How does a small helical protein grip a surface where hydrophobic side chains lie among carboxylates, amides and exposed backbone? Covering the greasy parts can pay, but each polar group stripped of water needs a new partner. This is the problem that a site on a GNAT family acetyltransferase from Gammaproteobacteria poses to a 67-residue minibinder.

Target sequence: MITSVDIIPATKDDASMLADIRVEAMRPSLEALNRFDPARARQRFLSGFAEQDTFVICCQNEVIGFYVLRDYVDHLYLDHLYIKNKFQGKGFGRKVIEHIQNIALNAEKAIKLIALRKSPANDFYISAGFIFERTEGVDNYYIWQMSKA

Starting binder: MLEKYLKLKRAVRALARRLGPGAEPYKELFSRLHEAYREAVRTKSPASEREFEEIAEELERRVREAQ

Predicted starting complex, target first:
């Protein structure tokens, strides 16, 4: 039974471990697009790593995933959200996205993100209330914000 | 610790947009807050938690004064 998650800001020492988590989480989606290149995926993550924007997700002192939330002038950008395969299907993703949505509410900003067109992440974000904006190549663009009448 | 950390991160970034190079002392203090947070989690030490709170209180004060 899952009782809580801890959200902890990353350090530079976490970067290699987090890159591995991302590579494994993205493998099915990238393979479906014939675009899985683990070295390239790893390098792209490391080149954009910013410890102050990266948060490690833990349950009972075990790392279960991480997210990257960048804070721009007029929106938040959810660059990554990954839960390790072992911990998927247990409600962790929902808890984390709700936490991120609360951050956005407190900041009075929308959340923007991109999901690979063939990724199961599309259904996940739609179910969390994100609205599809457009497709560009293999990327689907989404936005979340509280609606105003 | 997380809620306070996030609130202060937003505040410092807002100051940086307004003050440009003048925000460097706030960014420096925020970097110390970040390290204190990680140390508190790593050690689970009351001393490390107190350091986080002390840095957070000082940064909150400075942010208010910069308003």
């Amino acid at each position: 039974m899952i009782t809580s998650v801890d959200i902890i800001p990353a350090t530079k020492d976490d970067a290699s471990m987090l890159a591995d988590i991302r590579v494994e989480a993205m493998r099915p989606s990238l393979e479906a697009l014939n675009r899985f290149d683990p070295a390239r995926a790893r390098q792209r993550f490391l080149s954009g790593f910013a410890e102050q924007d990266t948060f490690v997700i833990c349950c009972q002192n075990e790392v279960i995933g991480f997210y990257v939330l960048r804070d721009y002038v007029d929106h938040l950008y959810l660059d990554h959200l990954y839960i390790k395969n072992k911990f998927q299907g247990k409600g962790f993703g929902r808890k984390v996205i709700e936490h991120i949505q609360n951050i956005a509410l407190n900041a009075e900003k929308a959340i923007k993100l991109i999901a690979l067109r063939k990724s199961p992440a599309n259904d996940f974000y739609i179910s969390a209330g994100f609205i599809f904006e457009r497709t560009e190549g293999v990327d689907n663009y989404y936005i979340w914000q509280m609606s105003k009448a | 610790m997380l809620e306070k950390y996030l609130k202060l991160k937003r505040a410092v970034r807002a100051l940086a947009r307004r003050l440009g190079p003048g925000a460097e002392p706030y960014k420096e203090l925020f970097s110390r807050l970040h390290e204190a947070y990680r140390e508190a989690v790593r050690t689970k030490s009351p001393a490390s938690e107190r350091e986080f709170e002390e840095i957070a209180e000082e940064l909150e004060r400075r942010v208010r004064e910069a308003q």

All structures and binding effects here are predicted by computation, not measured. Mutations are always in the binder, and each trial is compared with the current lead, the best design so far.

## Trial 1: Tyr37

The starting design has no reliable pose, so Tyr37, in the binder's second helix, has no assignable partners. What does p.Tyr37Ala do?

It is predicted to be advantageous and gives us the current lead. Ala37 just grazes target Pro9, which suggests that the bulky ring obstructs docking.

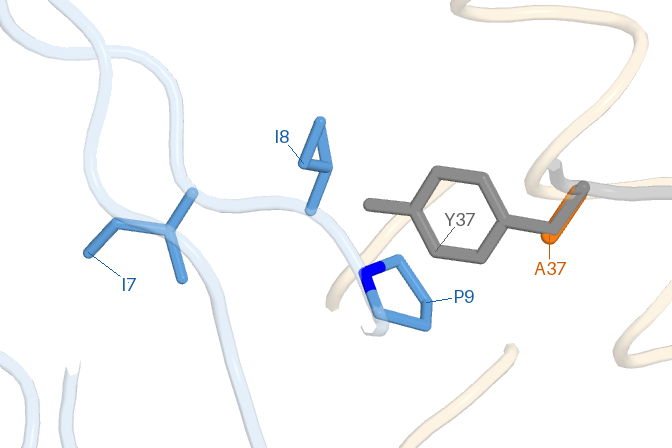
The site of p.Tyr37Ala, with the old side chain gray, the new one orange, and target Ile7, Ile8 and Pro9 blue. In every panel, a dashed line is a polar contact in that particular model; the text follows the consensus of the predictions, so the two can differ.

## Trial 2: Tyr5

In the binder's first helix, Tyr5 rests against target Pro9 and Phe55. What happens when p.Tyr5Phe removes its hydroxyl?

The variant is predicted to bind worse, so tyrosine stays. No convincing pose emerges, and the ring's packing alone does not explain why the hydroxyl matters.

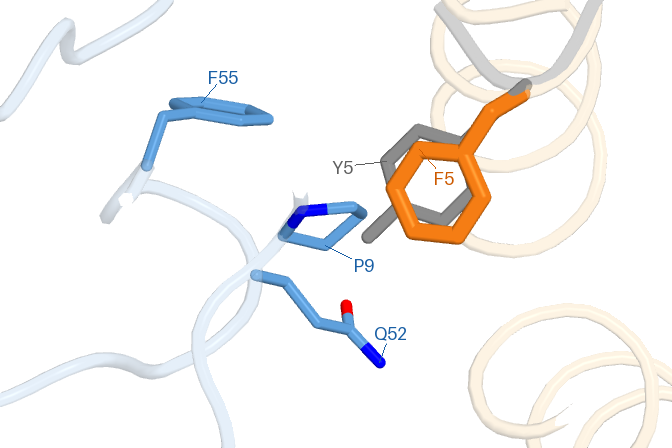
The mutation p.Tyr5Phe beside target Pro9, Gln52 and Phe55.

## Trial 3: Arg17

Binder Arg17, in helix 1, hydrogen-bonds to the target's Asp71 backbone, touches its Val73 and lies near its similarly charged Lys109. How does p.Arg17Lys fare?

It is a predicted loss and is dropped. Docking becomes uncertain although the charge is unchanged, perhaps because lysine lacks arginine's reach and hydrogen-bonding geometry.

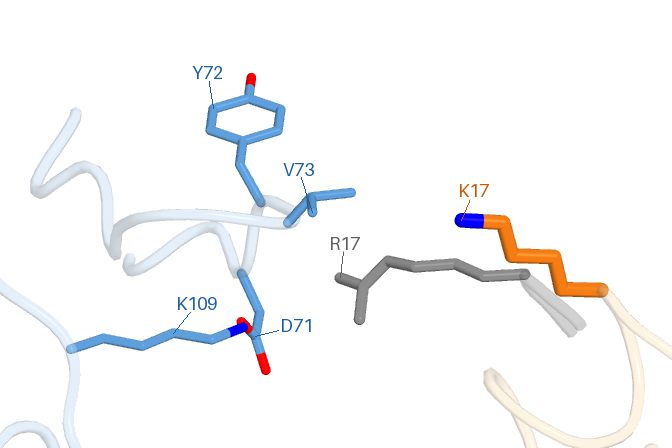
The mutation p.Arg17Lys with target Asp71, Val73 and Lys109.

## Trial 4: Arg13

One turn away, binder Arg13 forms a salt bridge with target Asp53. What should we expect of p.Arg13His?

It is predicted to be damaging, and arginine remains. The variant has no dependable pose. Histidine is shorter and mostly neutral, so it probably cannot sustain the bridge.

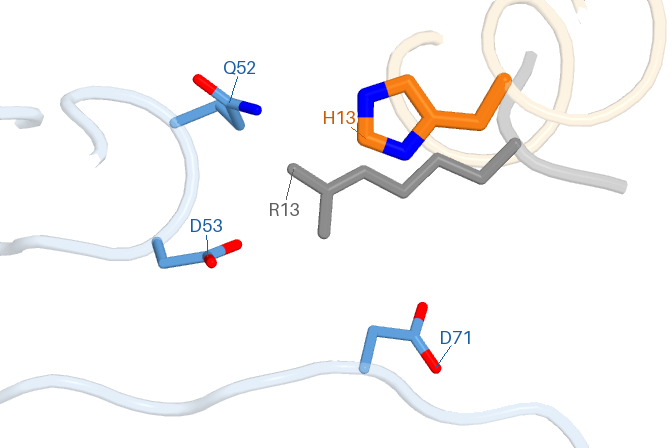
Target Gln52, Asp53 and Asp71 around p.Arg13His.

## Trial 5: Arg10

Arg10, also in the binder's first helix, leans on target Asn106 and Ala107. Does p.Arg10Val suit that spot?

Predicted binding worsens, and the current lead stands. The binder can no longer be placed with confidence; a short, branched hydrocarbon may fail to span the gap.

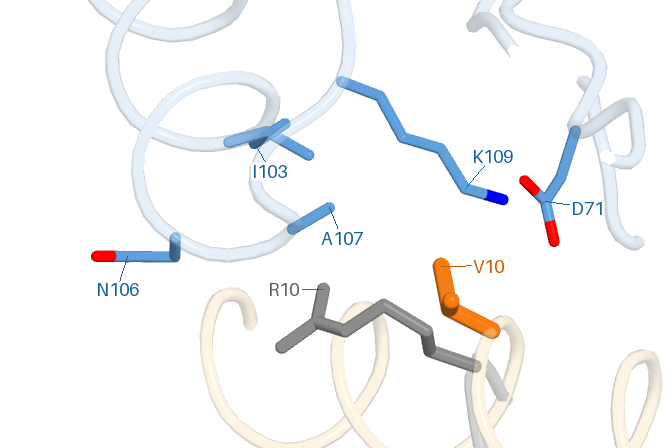
The mutation p.Arg10Val with target Asp71, Asn106, Ala107 and Lys109.

## Trial 6: Val41

In helix 2, binder Val41 meets target Ile8. What comes of the smaller, polar side chain in p.Val41Ser?

The predicted gain is large, and serine is carried forward. Ser41 still touches target Ile8, so the contacts do not explain the gain. A smaller residue may let the helix sit more comfortably.

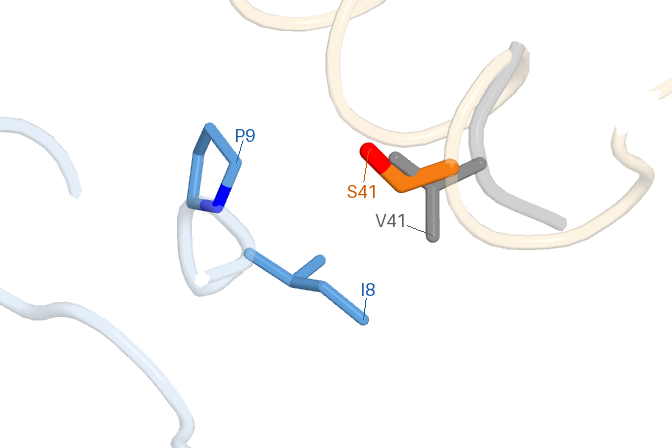
The mutation p.Val41Ser beside target Ile8 and Pro9.

## Trial 7: Tyr5

Binder Tyr5 still lies against target Pro9 and Phe55. Can a flexible hydrophobic chain, p.Tyr5Met, do that job?

It is predicted to bind far worse and is discarded, with no trustworthy pose. Together with the phenylalanine result, this suggests that hydrophobicity alone is insufficient here.

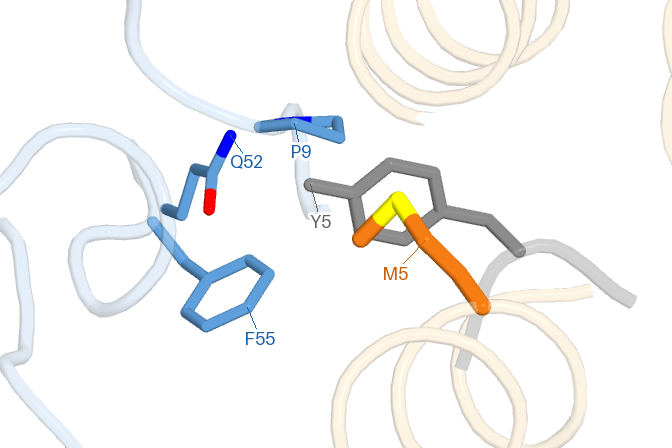
Target Pro9, Gln52 and Phe55 around p.Tyr5Met.

## Trial 8: Phe30

Binder Phe30, in helix 2, contacts target Gln52. What does a hydroxyl contribute in p.Phe30Tyr?

The result is a predicted loss, so phenylalanine stays. Tyr30 keeps the contact, while binder Glu3 gains a hydrogen bond to target Asn106 and binder Arg10 reaches target Asp71. These additions leave the loss unexplained.

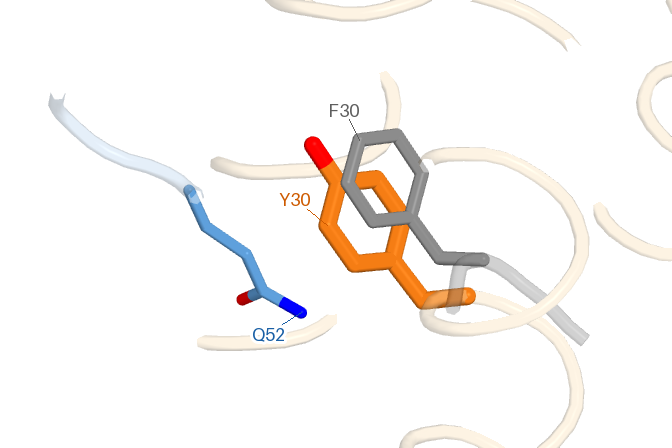
The mutation p.Phe30Tyr beside target Gln52.

## Trial 9: Ser41

Binder Ser41 sits against target Ile8. How does another polar residue, p.Ser41Glu, compare?

It is predicted to be severely damaging, and serine is retained. Glu41 touches the same isoleucine, plausibly at the cost of crowding and a partly dehydrated charge. The smallest of the three residues tried here fares best.

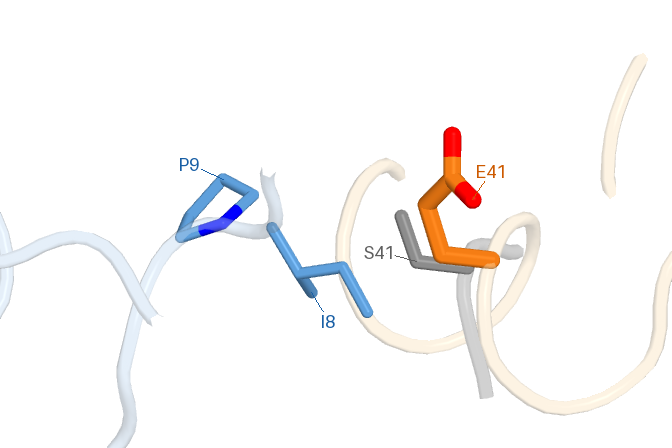
The mutation p.Ser41Glu with target Ile8 and Pro9.

## Trial 10: Glu3

Early in helix 1, binder Glu3 has no persistent target partner. Does p.Glu3Ile make a difference?

It is predicted to bind better and joins the current lead. Ile3 nestles against target Ile103 and Asn106, probably burying useful nonpolar surface. Other shifts may contribute: binder Arg10 gains a salt bridge to target Asp71 while nearing target Lys109, and binder Tyr5 and Leu6 lose touch with target Pro9 and Phe55, respectively.

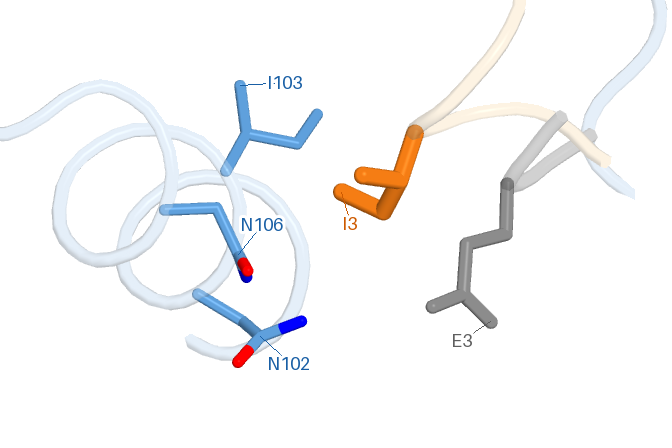
Target Asn102, Ile103 and Asn106 around p.Glu3Ile.

## Trial 11: Lys9, Arg10 and Glu35

Binder Lys9 touches target Gln52, hydrogen-bonds to its backbone and pairs with target Asp53. Its helix 1 neighbour Arg10 bridges to target Asp71 near target Lys109, while Glu35 in helix 2 has no lasting partner. What follows from p.Lys9Arg/p.Arg10Gln/p.Glu35Tyr?

The combination is predicted to be advantageous, and all three are kept. Arg9 retains the salt bridge and hydrogen-bonds to the backbones of target Gln52 and Leu69. Gln10 touches target Asp71, giving up both the bridge and the like-charge encounter. Tyr35 lies on target Thr11 and hydrogen-bonds to target Glu51. Binder Tyr5 also gains a hydrogen bond to the target's Gln52 backbone. Any of these could help, and no single mutation can be credited.

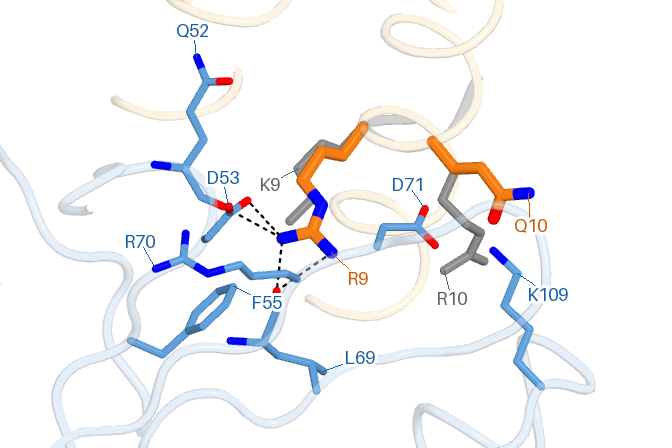
The mutations p.Lys9Arg/p.Arg10Gln with target Gln52, Asp53, Leu69, Asp71 and Lys109.

## Trial 12: Ile3

In the current lead, Ile3 rests on target Asn106. What if p.Ile3Val trims one carbon?

The mutation is predicted to be tolerated, with no clear advantage, so isoleucine stays. Val3 keeps the contact, which apparently suffices even though binder Leu2 parts from target Phe55.

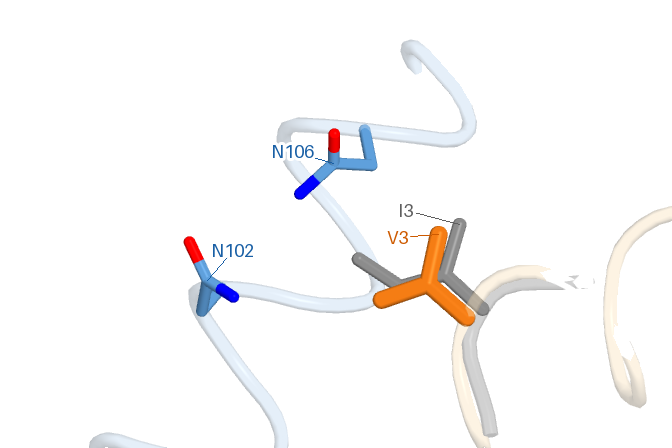
The mutation p.Ile3Val beside target Asn102 and Asn106.

## Trial 13: Ala37

Binder Ala37 only brushes target Pro9. What does extra bulk do in p.Ala37Val?

It brings a predicted loss, and alanine remains. Val37 makes fuller contact with the proline, but both valine and tyrosine trail alanine, suggesting that room is limited.

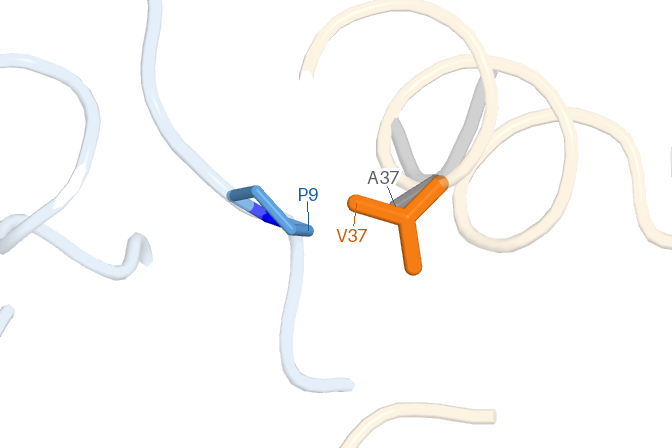
The mutation p.Ala37Val beside target Pro9.

## Trial 14: Leu6, Arg9 and His34

In helix 1, binder Leu6 contacts target Ile103, and binder Arg9 engages target Gln52, Asp53 and Leu69. In helix 2, His34 hydrogen-bonds to the target's Ala10 backbone and lies against its Glu51 and Gln52. How does p.Leu6Ala/p.Arg9Gln/p.His34Phe fare?

It is predicted to bind far worse and is set aside. No reliable pose remains. Reduced packing, a missing charge and a lost hydrogen bond are all plausible causes that this trial cannot separate.

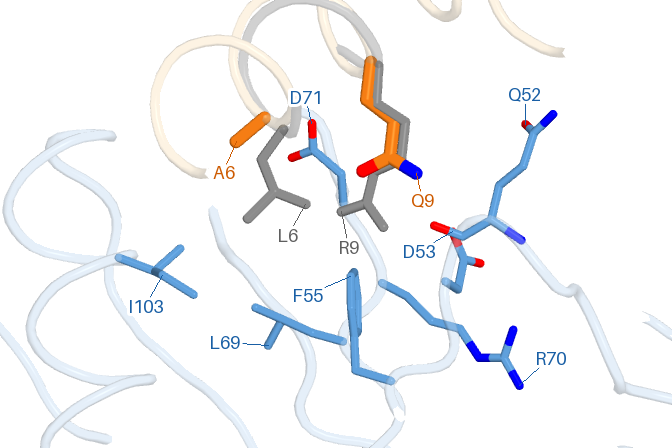
The mutations p.Leu6Ala/p.Arg9Gln, with the variant laid onto the earlier design's pose, near target Gln52, Asp53, Leu69 and Ile103.

## Trial 15: Lys44

From a binder loop, Lys44 forms a salt bridge with target Asp6. What is the effect of p.Lys44His?

Predicted binding is essentially unchanged, and the current lead keeps lysine. His44 scarcely reaches the aspartate, so this bridge seems to contribute little, perhaps because water competes for both charges.

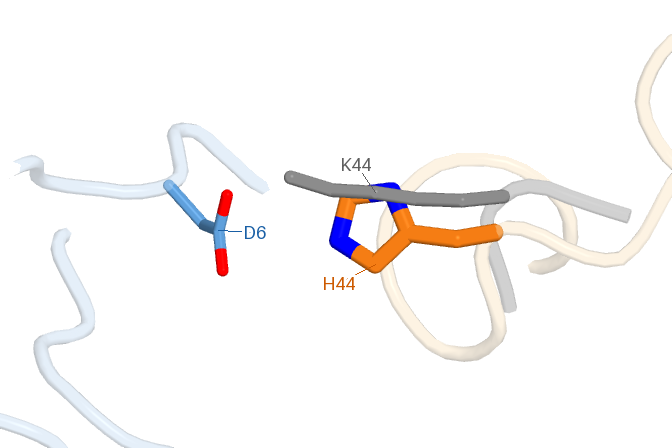
The mutation p.Lys44His beside target Asp6.

## Trial 16: Arg13, His34 and Tyr35

Binder Arg13 pairs with target Asp53, binder His34 meets target Ala10, Glu51 and Gln52, and binder Tyr35 meets target Thr11 and Glu51. What happens when p.Arg13Ala/p.His34Lys/p.Tyr35Arg shifts positive charge to helix 2?

The predicted loss is large, and none is kept. The pose becomes uncertain. Removing Arg13's bridge is a reasonable suspect, but the other mutations could matter as much.

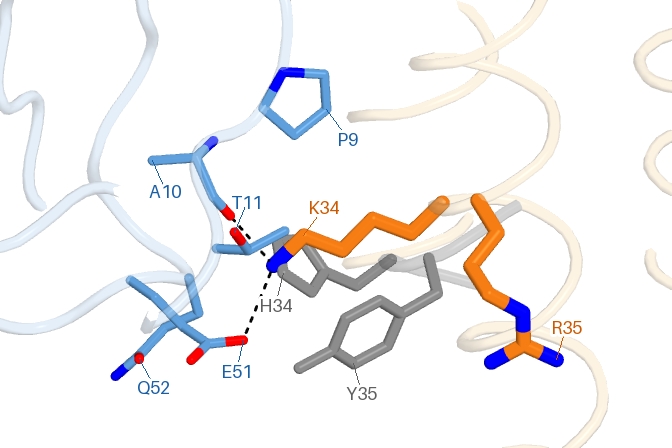
The mutations p.His34Lys/p.Tyr35Arg with target Ala10, Thr11, Glu51 and Gln52.

## Trial 17: His34

What does p.His34Lys do alone, replacing the ring that hydrogen-bonds to target Ala10 and lies against target Glu51 and Gln52?

It is predicted to be strongly damaging, so histidine stays. Lys34 keeps the backbone bond, touches target Pro9 and forms a salt bridge with target Glu51. Meanwhile, binder Tyr5 trades target Gln52 and Phe55 for Pro9, and binder Arg9 trades its bond to target Leu69 for a bridge to target Asp71. The histidine ring may help seat both helices in a way that added salt bridges cannot replace.

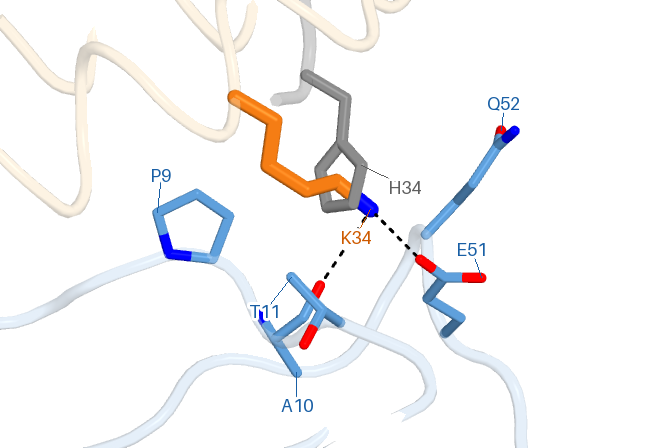
Target Pro9, Ala10, Glu51 and Gln52 around p.His34Lys.

## Trial 18: Arg13

Binder Arg13 still bridges to target Asp53. How does the site respond to the charge reversal p.Arg13Glu?

The variant is predicted to bind far worse, and arginine is retained. Glu13 lies near target Asp53 and Asp71, probably turning attraction into repulsion. As with histidine, the result points to a need for positive charge.

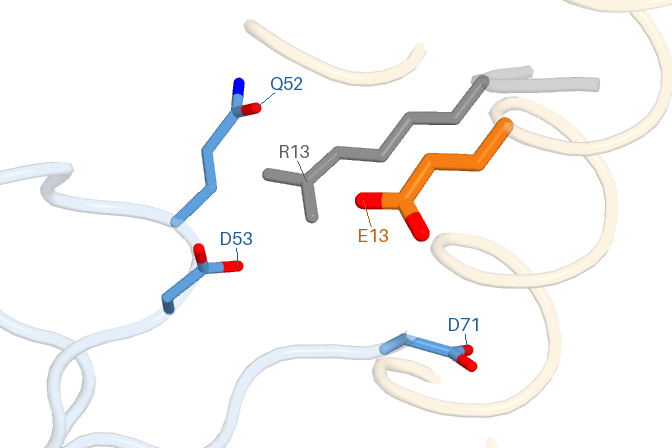
The mutation p.Arg13Glu with target Gln52, Asp53 and Asp71.

## What the target wants

The best design comes from trial 11 and carries p.Glu3Ile/p.Lys9Arg/p.Arg10Gln/p.Glu35Tyr/p.Tyr37Ala/p.Val41Ser. It is predicted to bind far better than the start, through a confidently modelled interface.

Final binder: MLIKYLKLRQAVRALARRLGPGAEPYKELFSRLHYAAREASRTKSPASEREFEEIAEELERRVREAQ

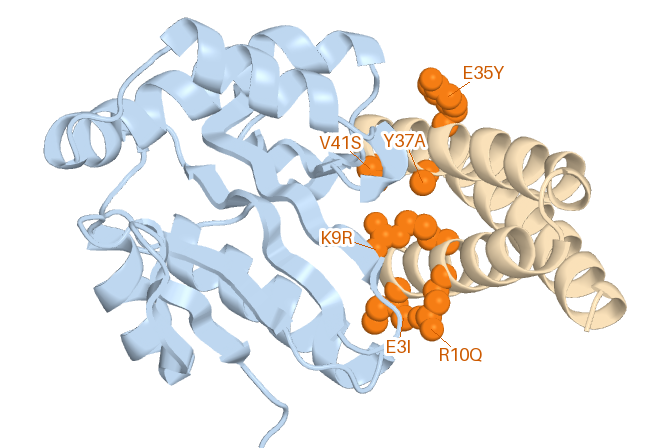
The whole final complex, with the target pale blue, the binder pale orange and side chains that differ from the start as orange spheres.

On helix 1, the predictions favor arginines at 9 and 13 facing target Asp53, though only position 13 is tested alone, and arginine over lysine at 17. They favor tyrosine at 5, combining packing on target Phe55 with a backbone hydrogen bond, and isoleucine or valine at 3. Binder Leu2 and Leu6 cover the target's hydrophobic Ile7, Phe55 and Ile103.

On helix 2, they favor phenylalanine at 30, histidine at 34, and small residues, Ala37 and Ser41, opposite target Pro9 and Ile8. Binder Tyr35 and Arg38 add modelled polar contacts with target Glu51 and Asp14, respectively, though their individual worth is untested.

The predictions argue against bulk at 37, glutamate at 13 or 41, valine at 10 and purely hydrophobic replacements at 5. They also favor judging each salt bridge by its setting: the one at 13 appears important, the one at 44 dispensable, and a new one at 34 no substitute for histidine.